Student: The target is a restriction endonuclease type IV Mrr domain-containing protein from unclassified Thermoplasmatales, possibly just one domain of it: MYPFYQESELINPVSEYFKDKGYKVRYEIRIGFCRADIVAFKDEKTTAVELKLRDWKKAIVQAKNYQLGTNYVYIAIPLSRVYNFLRKAEHYIKNEGIGLLIINEKTLKVNKYINAKHSKKQIGNISFDAVNKKMFKPSKYKFL

The starting binder is a nanobody: EVQLVESGGGLVQAGGSLRLSCVASGIITSFDFLAWYRQPPGNERDWVATILYDHLSYADSVKGRFTVSRDNAKNTLYLQMNSLEPEDTATYYCWDVENDIWGQGTLVTVSS

Folding the sequences together gives this model.
């Protein structure tokens, strides 16, 4: 079993999940005040993903911000953390229309546990062609 | 390989009760994160209930009427459905969330 030590280690499993479903992905995309770890694009459908090991309250604040610029927003967390997350945050993220992806640390498989709802507070939509085409590695100082 | 088989569906009058079972077979490393979903005719699958260790959660539409439980000795997940309404008509699926395995489903029809 491979424990995740840093949020950047969640990028590849989640990216592959979306790529396997025919999405194209971009990293560290600015939406409002912060940068989404991953934004996935398929046709005109846009999905932002916030990767999180800890600090679920901050993840929710960031996810709500991303709902201004994408159709769907997910938080992605490791399976080992899901019990404490659901006990504390499940009702809140369901009420906000935020989805949940779970990453199995042993298999690296990603499963969608809570479906995101289409954002009702969207004021724009991130375009694949409009974002910087350079790939950025996630910054571990992003949340300092 | 783990397989899940649901049973206990059928036709029932409104106000009635049914108990669904989901039996797991094969090599099971854990049976701790399990969910019931349902698919009404012509609609997408909707979440019904989850059991994760001692954490239980239910969709608002079934709270107080449905109870999820499990018997680890039998590798069986249960859904007790009481006070059934025609809106509960659906194919019910169990899902082993950790292993990402779905059953084939069992049909529940609630007549008025």
């Amino acid at each position: 079993m491979y424990p995740f030590y840093q949020e950047s280690e969640l990028i590849n499993p989640v990216s592959e999940y979306f790529k396997d479903k025919g999405y194209k992905v971009r990293y560290e995309i600015r939406i409002g005040f912060c940068r989404a770890d991953i934004v996935a694009f398929k046709d005109e459908k846009t999905t932002a993903v916030e990767l999180k090991l800890r600090d679920w309250k901050k993840a929710i604040v960031q996810a709500k911000n991303y709902q201004l610029g994408t159709n769907y927003v997910y938080i992605a967390i490791p399976l080992s953390r899901v019990y404490n997350f659901l006990r504390k945050a499940e009702h809140y993220i369901k009420n906000e229309g935020i989805g949940l992806l779970i990453i199995n640390e042993k298999t690296l498989k990603v499963n969608k546990y809570i479906n995101a709802k289409h954002s009702k507070k969207q004021i724009g939509n991130i375009s694949f062609d409009a974002v910087n085409k350079k790939m950025f590695k996630p910054s571990k100082y992003k949340f300092l | 390989e783990v397989q899940l088989v649901e049973s206990g569906g059928g036709l029932v009058q409104a106000g009635g009760s049914l108990r669904l079972s989901c039996v797991a077979s094969g090599i099971i490393t854990s049976f701790d994160f399990l969910a019931w979903y349902r698919q009404p005719p012509g609609n997408e699958r909707d979440w019904v209930a989850t059991i994760l260790y001692d954490h239980l959660s239910y969709a608002d539409s079934v709270k107080g009427r449905f109870t999820v439980s499990r018997d680890n000795a039998k590798n069986t997940l249960y859904l007790q459905m009481n006070s059934l309404e025609p809106e509960d008509t659906a194919t019910y699926y169990c899902w082993d969330v950790e292993n990402d395995i779905w059953g084939q489903g069992t049909l529940v029809t609630v007549s008025s």

Where does it sit?

Tutor: Against a helical patch carrying target Leu79, Tyr83, Leu86 and Glu90, and neighbouring strands carrying Ile102, Asn111 and Tyr113. Numbering runs sequentially along each chain, without an antibody scheme. Every structure here, and every gain or loss in binding, is computed rather than measured.

Student: In CDR3, binder Val97 touches target Tyr113, and its backbone hydrogen-bonds to Asn111. Does Val97Ile reduce predicted binding?

Tutor: No, it increases it, and this variant becomes the baseline, the design we build on and compare against. Ile97 keeps both contacts, while binder Trp95 leaves target Tyr113. The extra carbon may fill space better, but the contacts don't explain the gain.

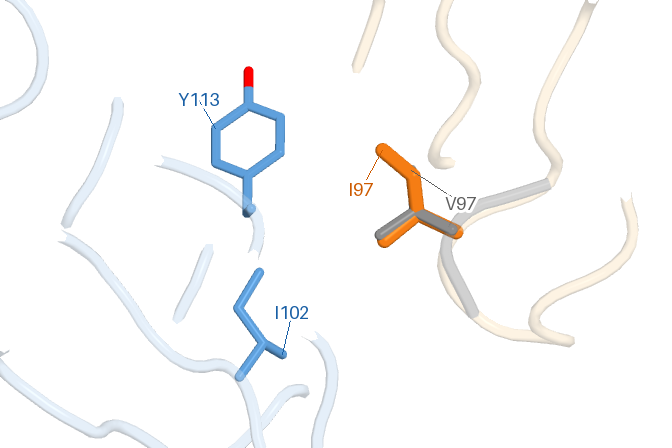
Val97Ile, with the old side chain gray, the new one orange, and target Ile102 and Tyr113 blue. In every panel, a dashed line is a polar contact in that particular model; the text goes by what most predictions agree on, which may be fewer bonds.

Student: In CDR2, binder His55 lies against target Tyr83, Leu86 and Arg87 and hydrogen-bonds to Glu90. Weaker or stronger with His55Phe?

Tutor: Weaker, by prediction, so the baseline stays. Phe55 keeps the packing but cannot make the hydrogen bond. The binder shifts, gaining framework bonds to target Asn111 and Lys112, while its Phe33 leaves target Val82 and Ile102. In this setting, the gains seem not to cover the losses.

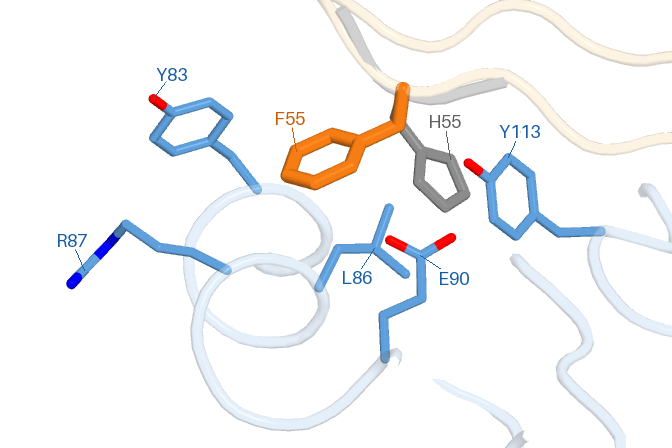
His55Phe near target Tyr83, Leu86, Arg87 and Glu90, with the old binder superposed on the new pose.

Student: Binder Ser57 also hydrogen-bonds to target Glu90. Briefly: Ser57Asn and binding?

Tutor: It greatly impairs predicted binding and is dropped. No reliable placement emerges, so new contacts can't be read. Perhaps the longer amide cannot replace the hydroxyl with the loop as it stands.

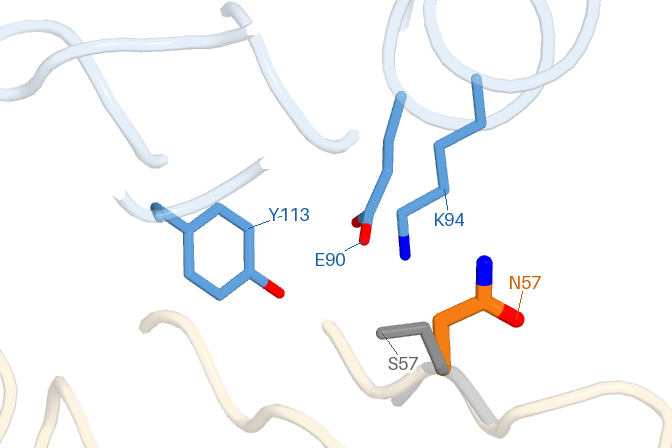
Ser57Asn overlaid on the earlier pose, near target Glu90, Lys94 and Tyr113.

Student: Binder Leu52 touches target Val82 and Tyr83. Is binding lower or higher when Leu52Ile joins His55Phe and Ser57Asn, which replace both of those Glu90 partners?

Tutor: Higher in the prediction, and all three enter the baseline. In a shifted pose, Ile52 meets target Leu86, Ile102 and Tyr113. Phe55 spans target Tyr83, Leu86, Arg87, Glu90 and Tyr113, and Asn57 hydrogen-bonds to target Lys94 and the Tyr113 backbone. Binder framework residues Tyr37 and Trp47 bond to target Asn111 and the Lys112 backbone, respectively. Two of these substitutions lose alone, so the three probably depend on one another for fit. No variant isolates Leu52Ile.

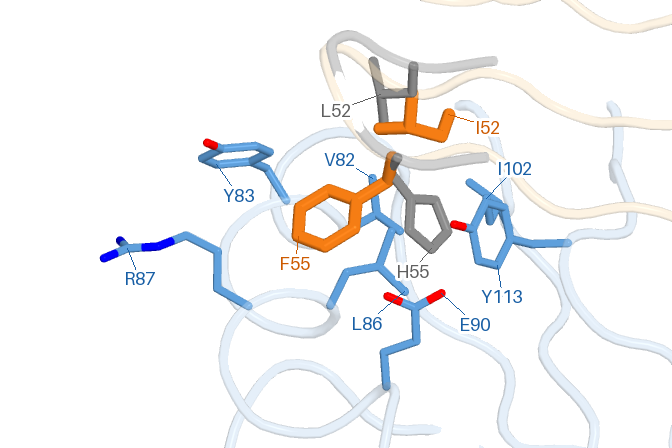
His55Phe and Leu52Ile among target Val82, Tyr83, Leu86, Ile102 and Tyr113, with the old binder superposed on the new pose.

Student: Binder Tyr53 touches target Tyr83, Asn57 holds target Lys94 and Tyr113, and the Glu98 backbone bonds to target Asn104. Would Tyr53Gly, Asn57Ser and Glu98Asp disrupt binding?

Tutor: Yes, predicted binding is badly disrupted, with no dependable pose, and the baseline stands. Removing a ring and the amide's bonds could both matter, but the effects can't be separated.

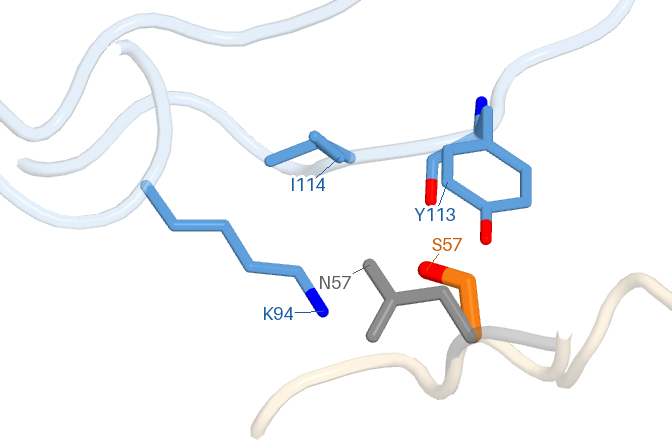
Asn57Ser overlaid on the earlier pose, near target Lys94, Tyr113 and Ile114.

Student: Binder Tyr53, Asp54 and Phe55 all meet target Tyr83, Asp54 through a hydrogen bond. Do Tyr53Asp, Asp54Gly and Phe55Asn bring stronger binding than the baseline's?

Tutor: No, modelled binding weakens sharply, the placement is uncertain, and none is kept. Trading two rings for small polar groups plausibly strips nonpolar cover from the target helix, and glycine may loosen the loop.

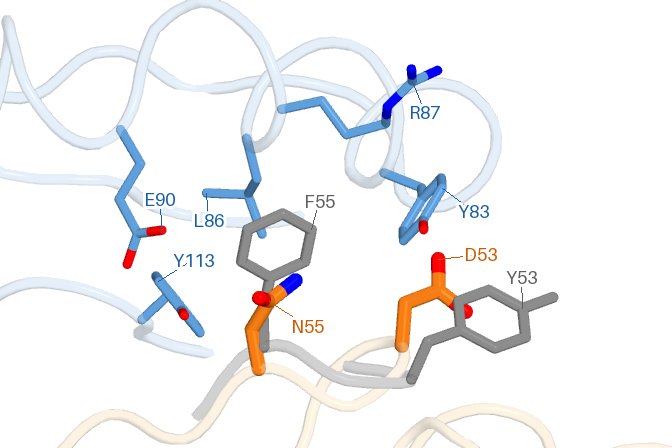
Phe55Asn and Tyr53Asp overlaid on the earlier pose, near target Tyr83, Leu86, Arg87 and Glu90.

Student: Binder Thr50 hydrogen-bonds to target Asn111 and the Lys112 backbone, and Asn57 to target Lys94 and Tyr113. Binder Asp100 touches target Thr107 and Lys109. Do Thr50Ser, Asn57Gln and Asp100Phe reduce binding?

Tutor: Yes, the predicted reduction is large, with no trustworthy pose, so the baseline is unchanged. Even conservative substitutions can misalign hydrogen bonds, and losing the acid near a lysine may add to the cost.

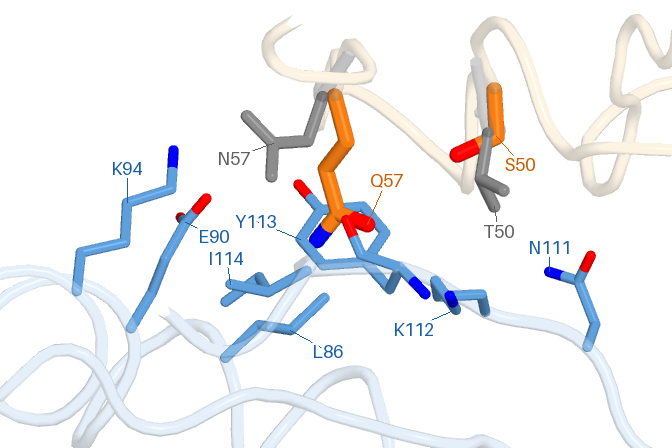
Asn57Gln and Thr50Ser overlaid on the earlier pose, near target Lys94, Asn111, Lys112 and Tyr113.

Student: Binder Thr50, Ile52 and Phe55 all contact target Tyr113, and the latter two also Leu86. Weaker or stronger with Thr50Leu, Ile52Trp and Phe55Val?

Tutor: Far weaker, as computed, and the variant is set aside without a clear pose. Leucine lacks the hydroxyl, tryptophan may be too bulky, and valine has less reach. Any of these could be responsible.

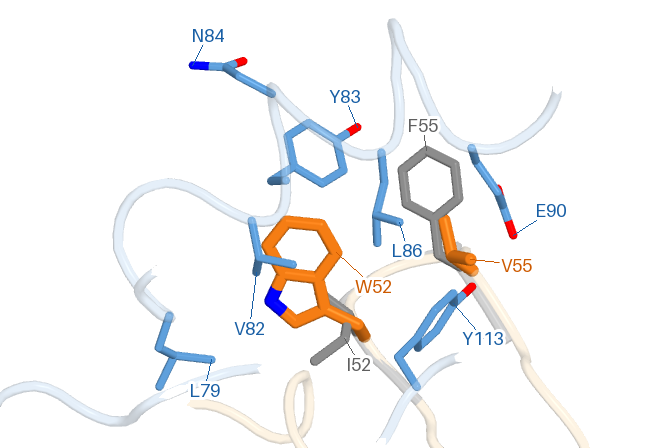
Ile52Trp and Phe55Val overlaid on the earlier pose, near target Val82, Tyr83, Leu86 and Tyr113.

Student: Binder Glu98 bonds to target Asn104 through its backbone. Briefly: Glu98Ser and binding?

Tutor: It impairs predicted binding, so glutamate stays. The backbone bond survives, but binder Ile52 trades target Leu86 and Ile102 for Val82, and binder Asp54 loses its bond to target Tyr83. The cost may therefore arise indirectly, in CDR2.

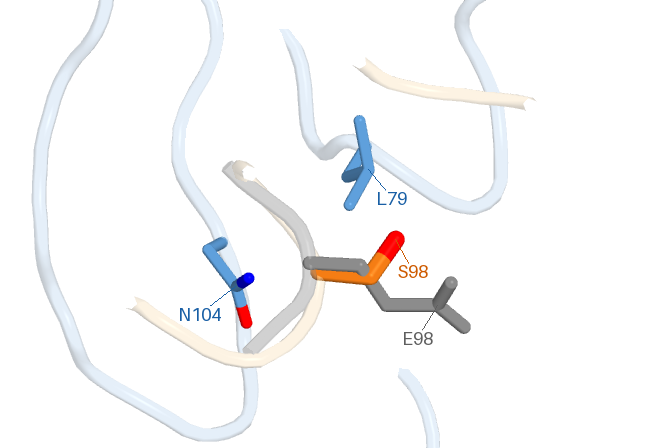
Glu98Ser beside target Leu79 and Asn104.

Student: Binder Ile52 nestles among target Leu86, Ile102 and Tyr113. Is binding lower or higher after Ile52Thr?

Tutor: Much lower in the prediction, with no reliable placement, and isoleucine remains. Threonine is similarly branched but smaller and polar, which probably suits this hydrophobic patch poorly.

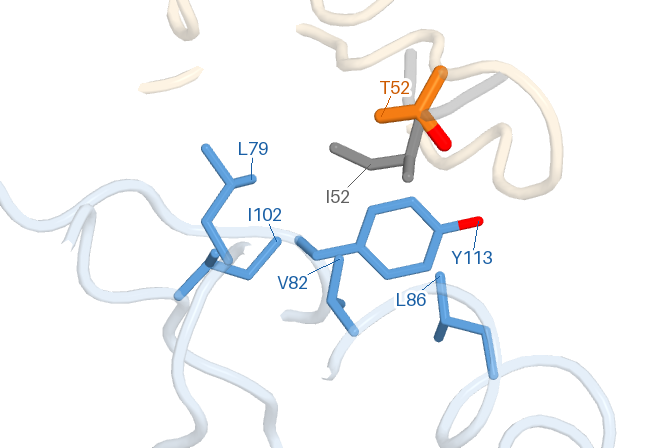
Ile52Thr overlaid on the earlier pose, near target Val82, Leu86, Ile102 and Tyr113.

Student: Binder Thr29 and Ser30 in CDR1 make no lasting target contact, while Tyr53 rests on target Tyr83. Would Thr29Asn, Ser30Asn and Tyr53Arg disrupt binding?

Tutor: No, they enhance predicted binding and join the baseline. Neither asparagine makes steady contact, and Arg53 still rests on target Tyr83. Binder Ile52 adds target Val82 and Tyr83, and binder Asp54 also settles against that ring. Arginine can lie well along an aromatic face, and CDR2 may fit more snugly, but no single substitution can take the credit.

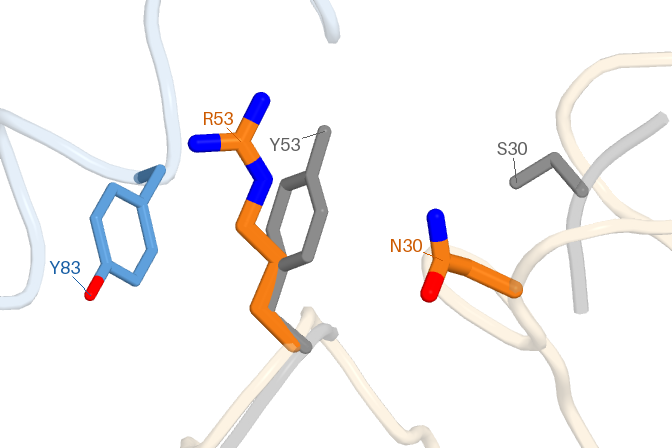
Tyr53Arg and Ser30Asn, shown with target Tyr83.

Student: Binder Ala59 only grazes target Asn115. Does Ala59Pro bring stronger binding than the baseline's?

Tutor: No, computed binding weakens greatly, so alanine stays. Proline still grazes Asn115, but binder Tyr37 and Trp47 lose their bonds to target Asn111 and Lys112. Proline restricts the backbone and lacks an amide hydrogen, so it may distort the adjoining framework.

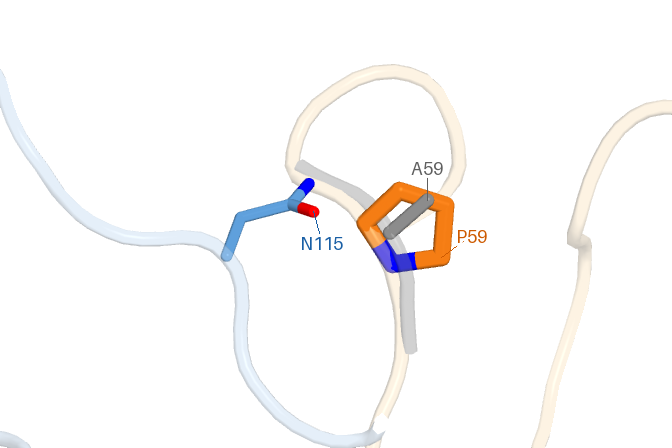
Ala59Pro beside target Asn115.

Student: Binder Phe55 now covers target Tyr83, Leu86, Arg87 and Glu90. Does Phe55Val alone reduce binding?

Tutor: Yes, predicted binding falls steeply, and phenylalanine is retained. Valine reaches only Tyr83 and Leu86, and binder Thr50 loses its bonds to target Asn111 and Lys112. A ring's reach along the helix may help seat the whole loop.

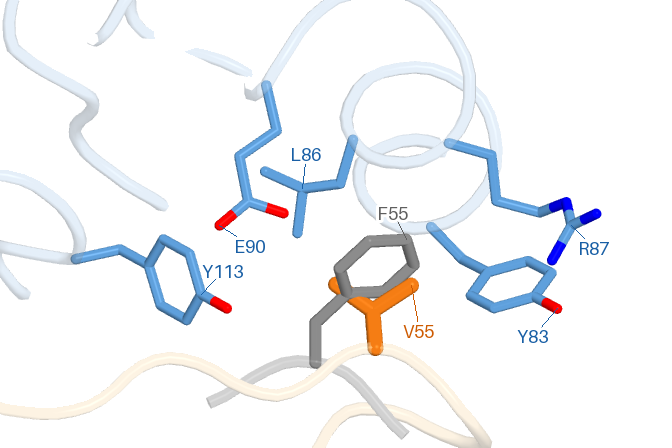
Phe55Val among target Tyr83, Leu86, Arg87, Glu90 and Tyr113.

Student: Binder Phe33 touches target Leu79, Arg53 touches target Tyr83, and the Leu56 backbone bonds to target Tyr113. Weaker or stronger with Phe33Ile, Arg53Pro and Leu56Asp?

Tutor: Much weaker, by prediction, with no convincing pose, and none carries forward. Proline might bend CDR2 out of shape, though the lost ring or added charge could matter as much.

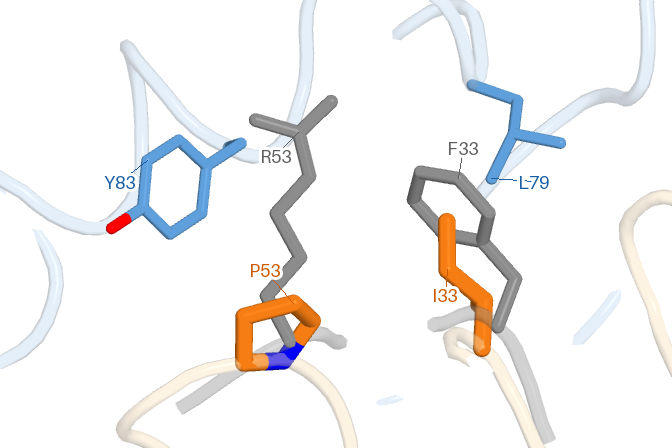
Phe33Ile and Arg53Pro overlaid on the earlier pose, near target Leu79 and Tyr83.

Student: Binder Phe31 has no persistent contact with the target. Briefly: Phe31Leu and binding?

Tutor: It improves predicted binding and enters the baseline. Leu31 makes no steady contact either, but binder Phe55 regains target Tyr113. An indirect effect on loop packing is possible, though the contacts don't show how.

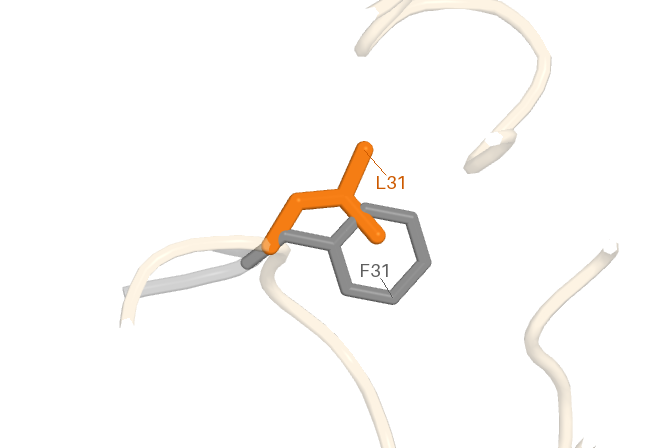
Phe31Leu, with no target residue close enough to draw.

Student: Binder Thr50 bonds to target Asn111 and Lys112, Arg53 lies on target Tyr83, and the Leu56 backbone bonds to target Tyr113. Is binding lower or higher after Thr50Tyr, Arg53Met and Leu56Tyr?

Tutor: Far lower, as modelled, so the baseline holds. Tyr50 touches target Tyr113 without threonine's bonds, Met53 keeps target Tyr83, and Tyr56 merely brushes Tyr113. Binder Asn99 gains a bond to target Lys106, but binder Tyr37 and Trp47 lose theirs. The bulky tyrosines may push the binder off the target strand.

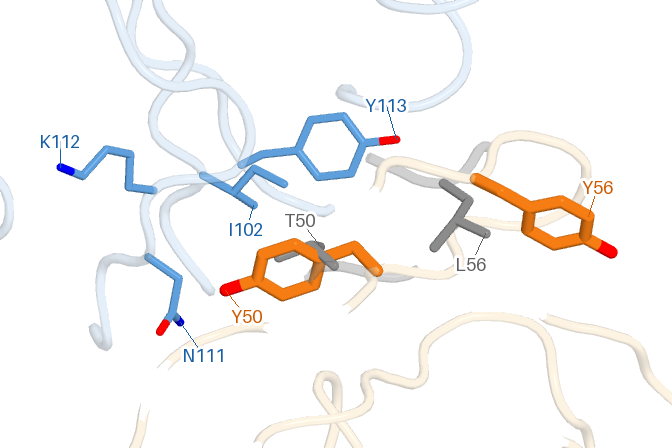
Thr50Tyr and Leu56Tyr near target Ile102, Asn111, Lys112 and Tyr113.

Student: Which design is best overall?

Tutor: The one carrying Thr29Asn, Ser30Asn, Phe31Leu, Leu52Ile, Tyr53Arg, His55Phe, Ser57Asn and Val97Ile. It is predicted to bind far better than the start, with a confidently modelled interface: EVQLVESGGGLVQAGGSLRLSCVASGIINNLDFLAWYRQPPGNERDWVATIIRDFLNYADSVKGRFTVSRDNAKNTLYLQMNSLEPEDTATYYCWDIENDIWGQGTLVTVSS

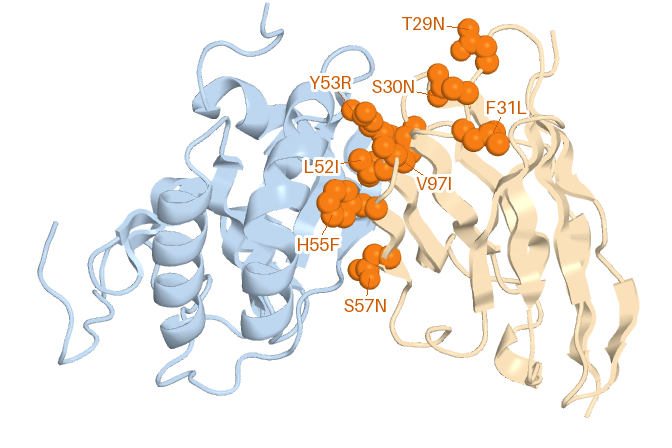
The final complex, with the target pale blue, the binder pale orange, and side chains that differ from the start as orange spheres.

Student: What does this target want from a binder?

Tutor: The predictions favor a CDR2 that covers the nonpolar surface around target Tyr83, Leu86, Ile102 and Tyr113. That means a medium-sized hydrophobic side chain at binder position 52 and an aromatic ring at 55, combined with Asn57 bonding to target Lys94 and Tyr113. Position 53 takes arginine or tyrosine against target Tyr83.

They also favor hydrogen bonds from binder Tyr37, Trp47 and Thr50 to the target strand at Asn111 and Lys112. Around the edges, binder Phe33 and Ile97 cover target Leu79, binder Asp60 forms a salt bridge with target Lys117, and binder Leu31 and Glu98 seem to help indirectly.

They disfavor a small polar residue at 52, a short side chain at 55, proline at 59, and combinations that sacrifice the strand's hydrogen bonds. Positions 52, 55 and 57 are best judged together, since substitutions that lower predicted binding alone can belong to a combination that raises it.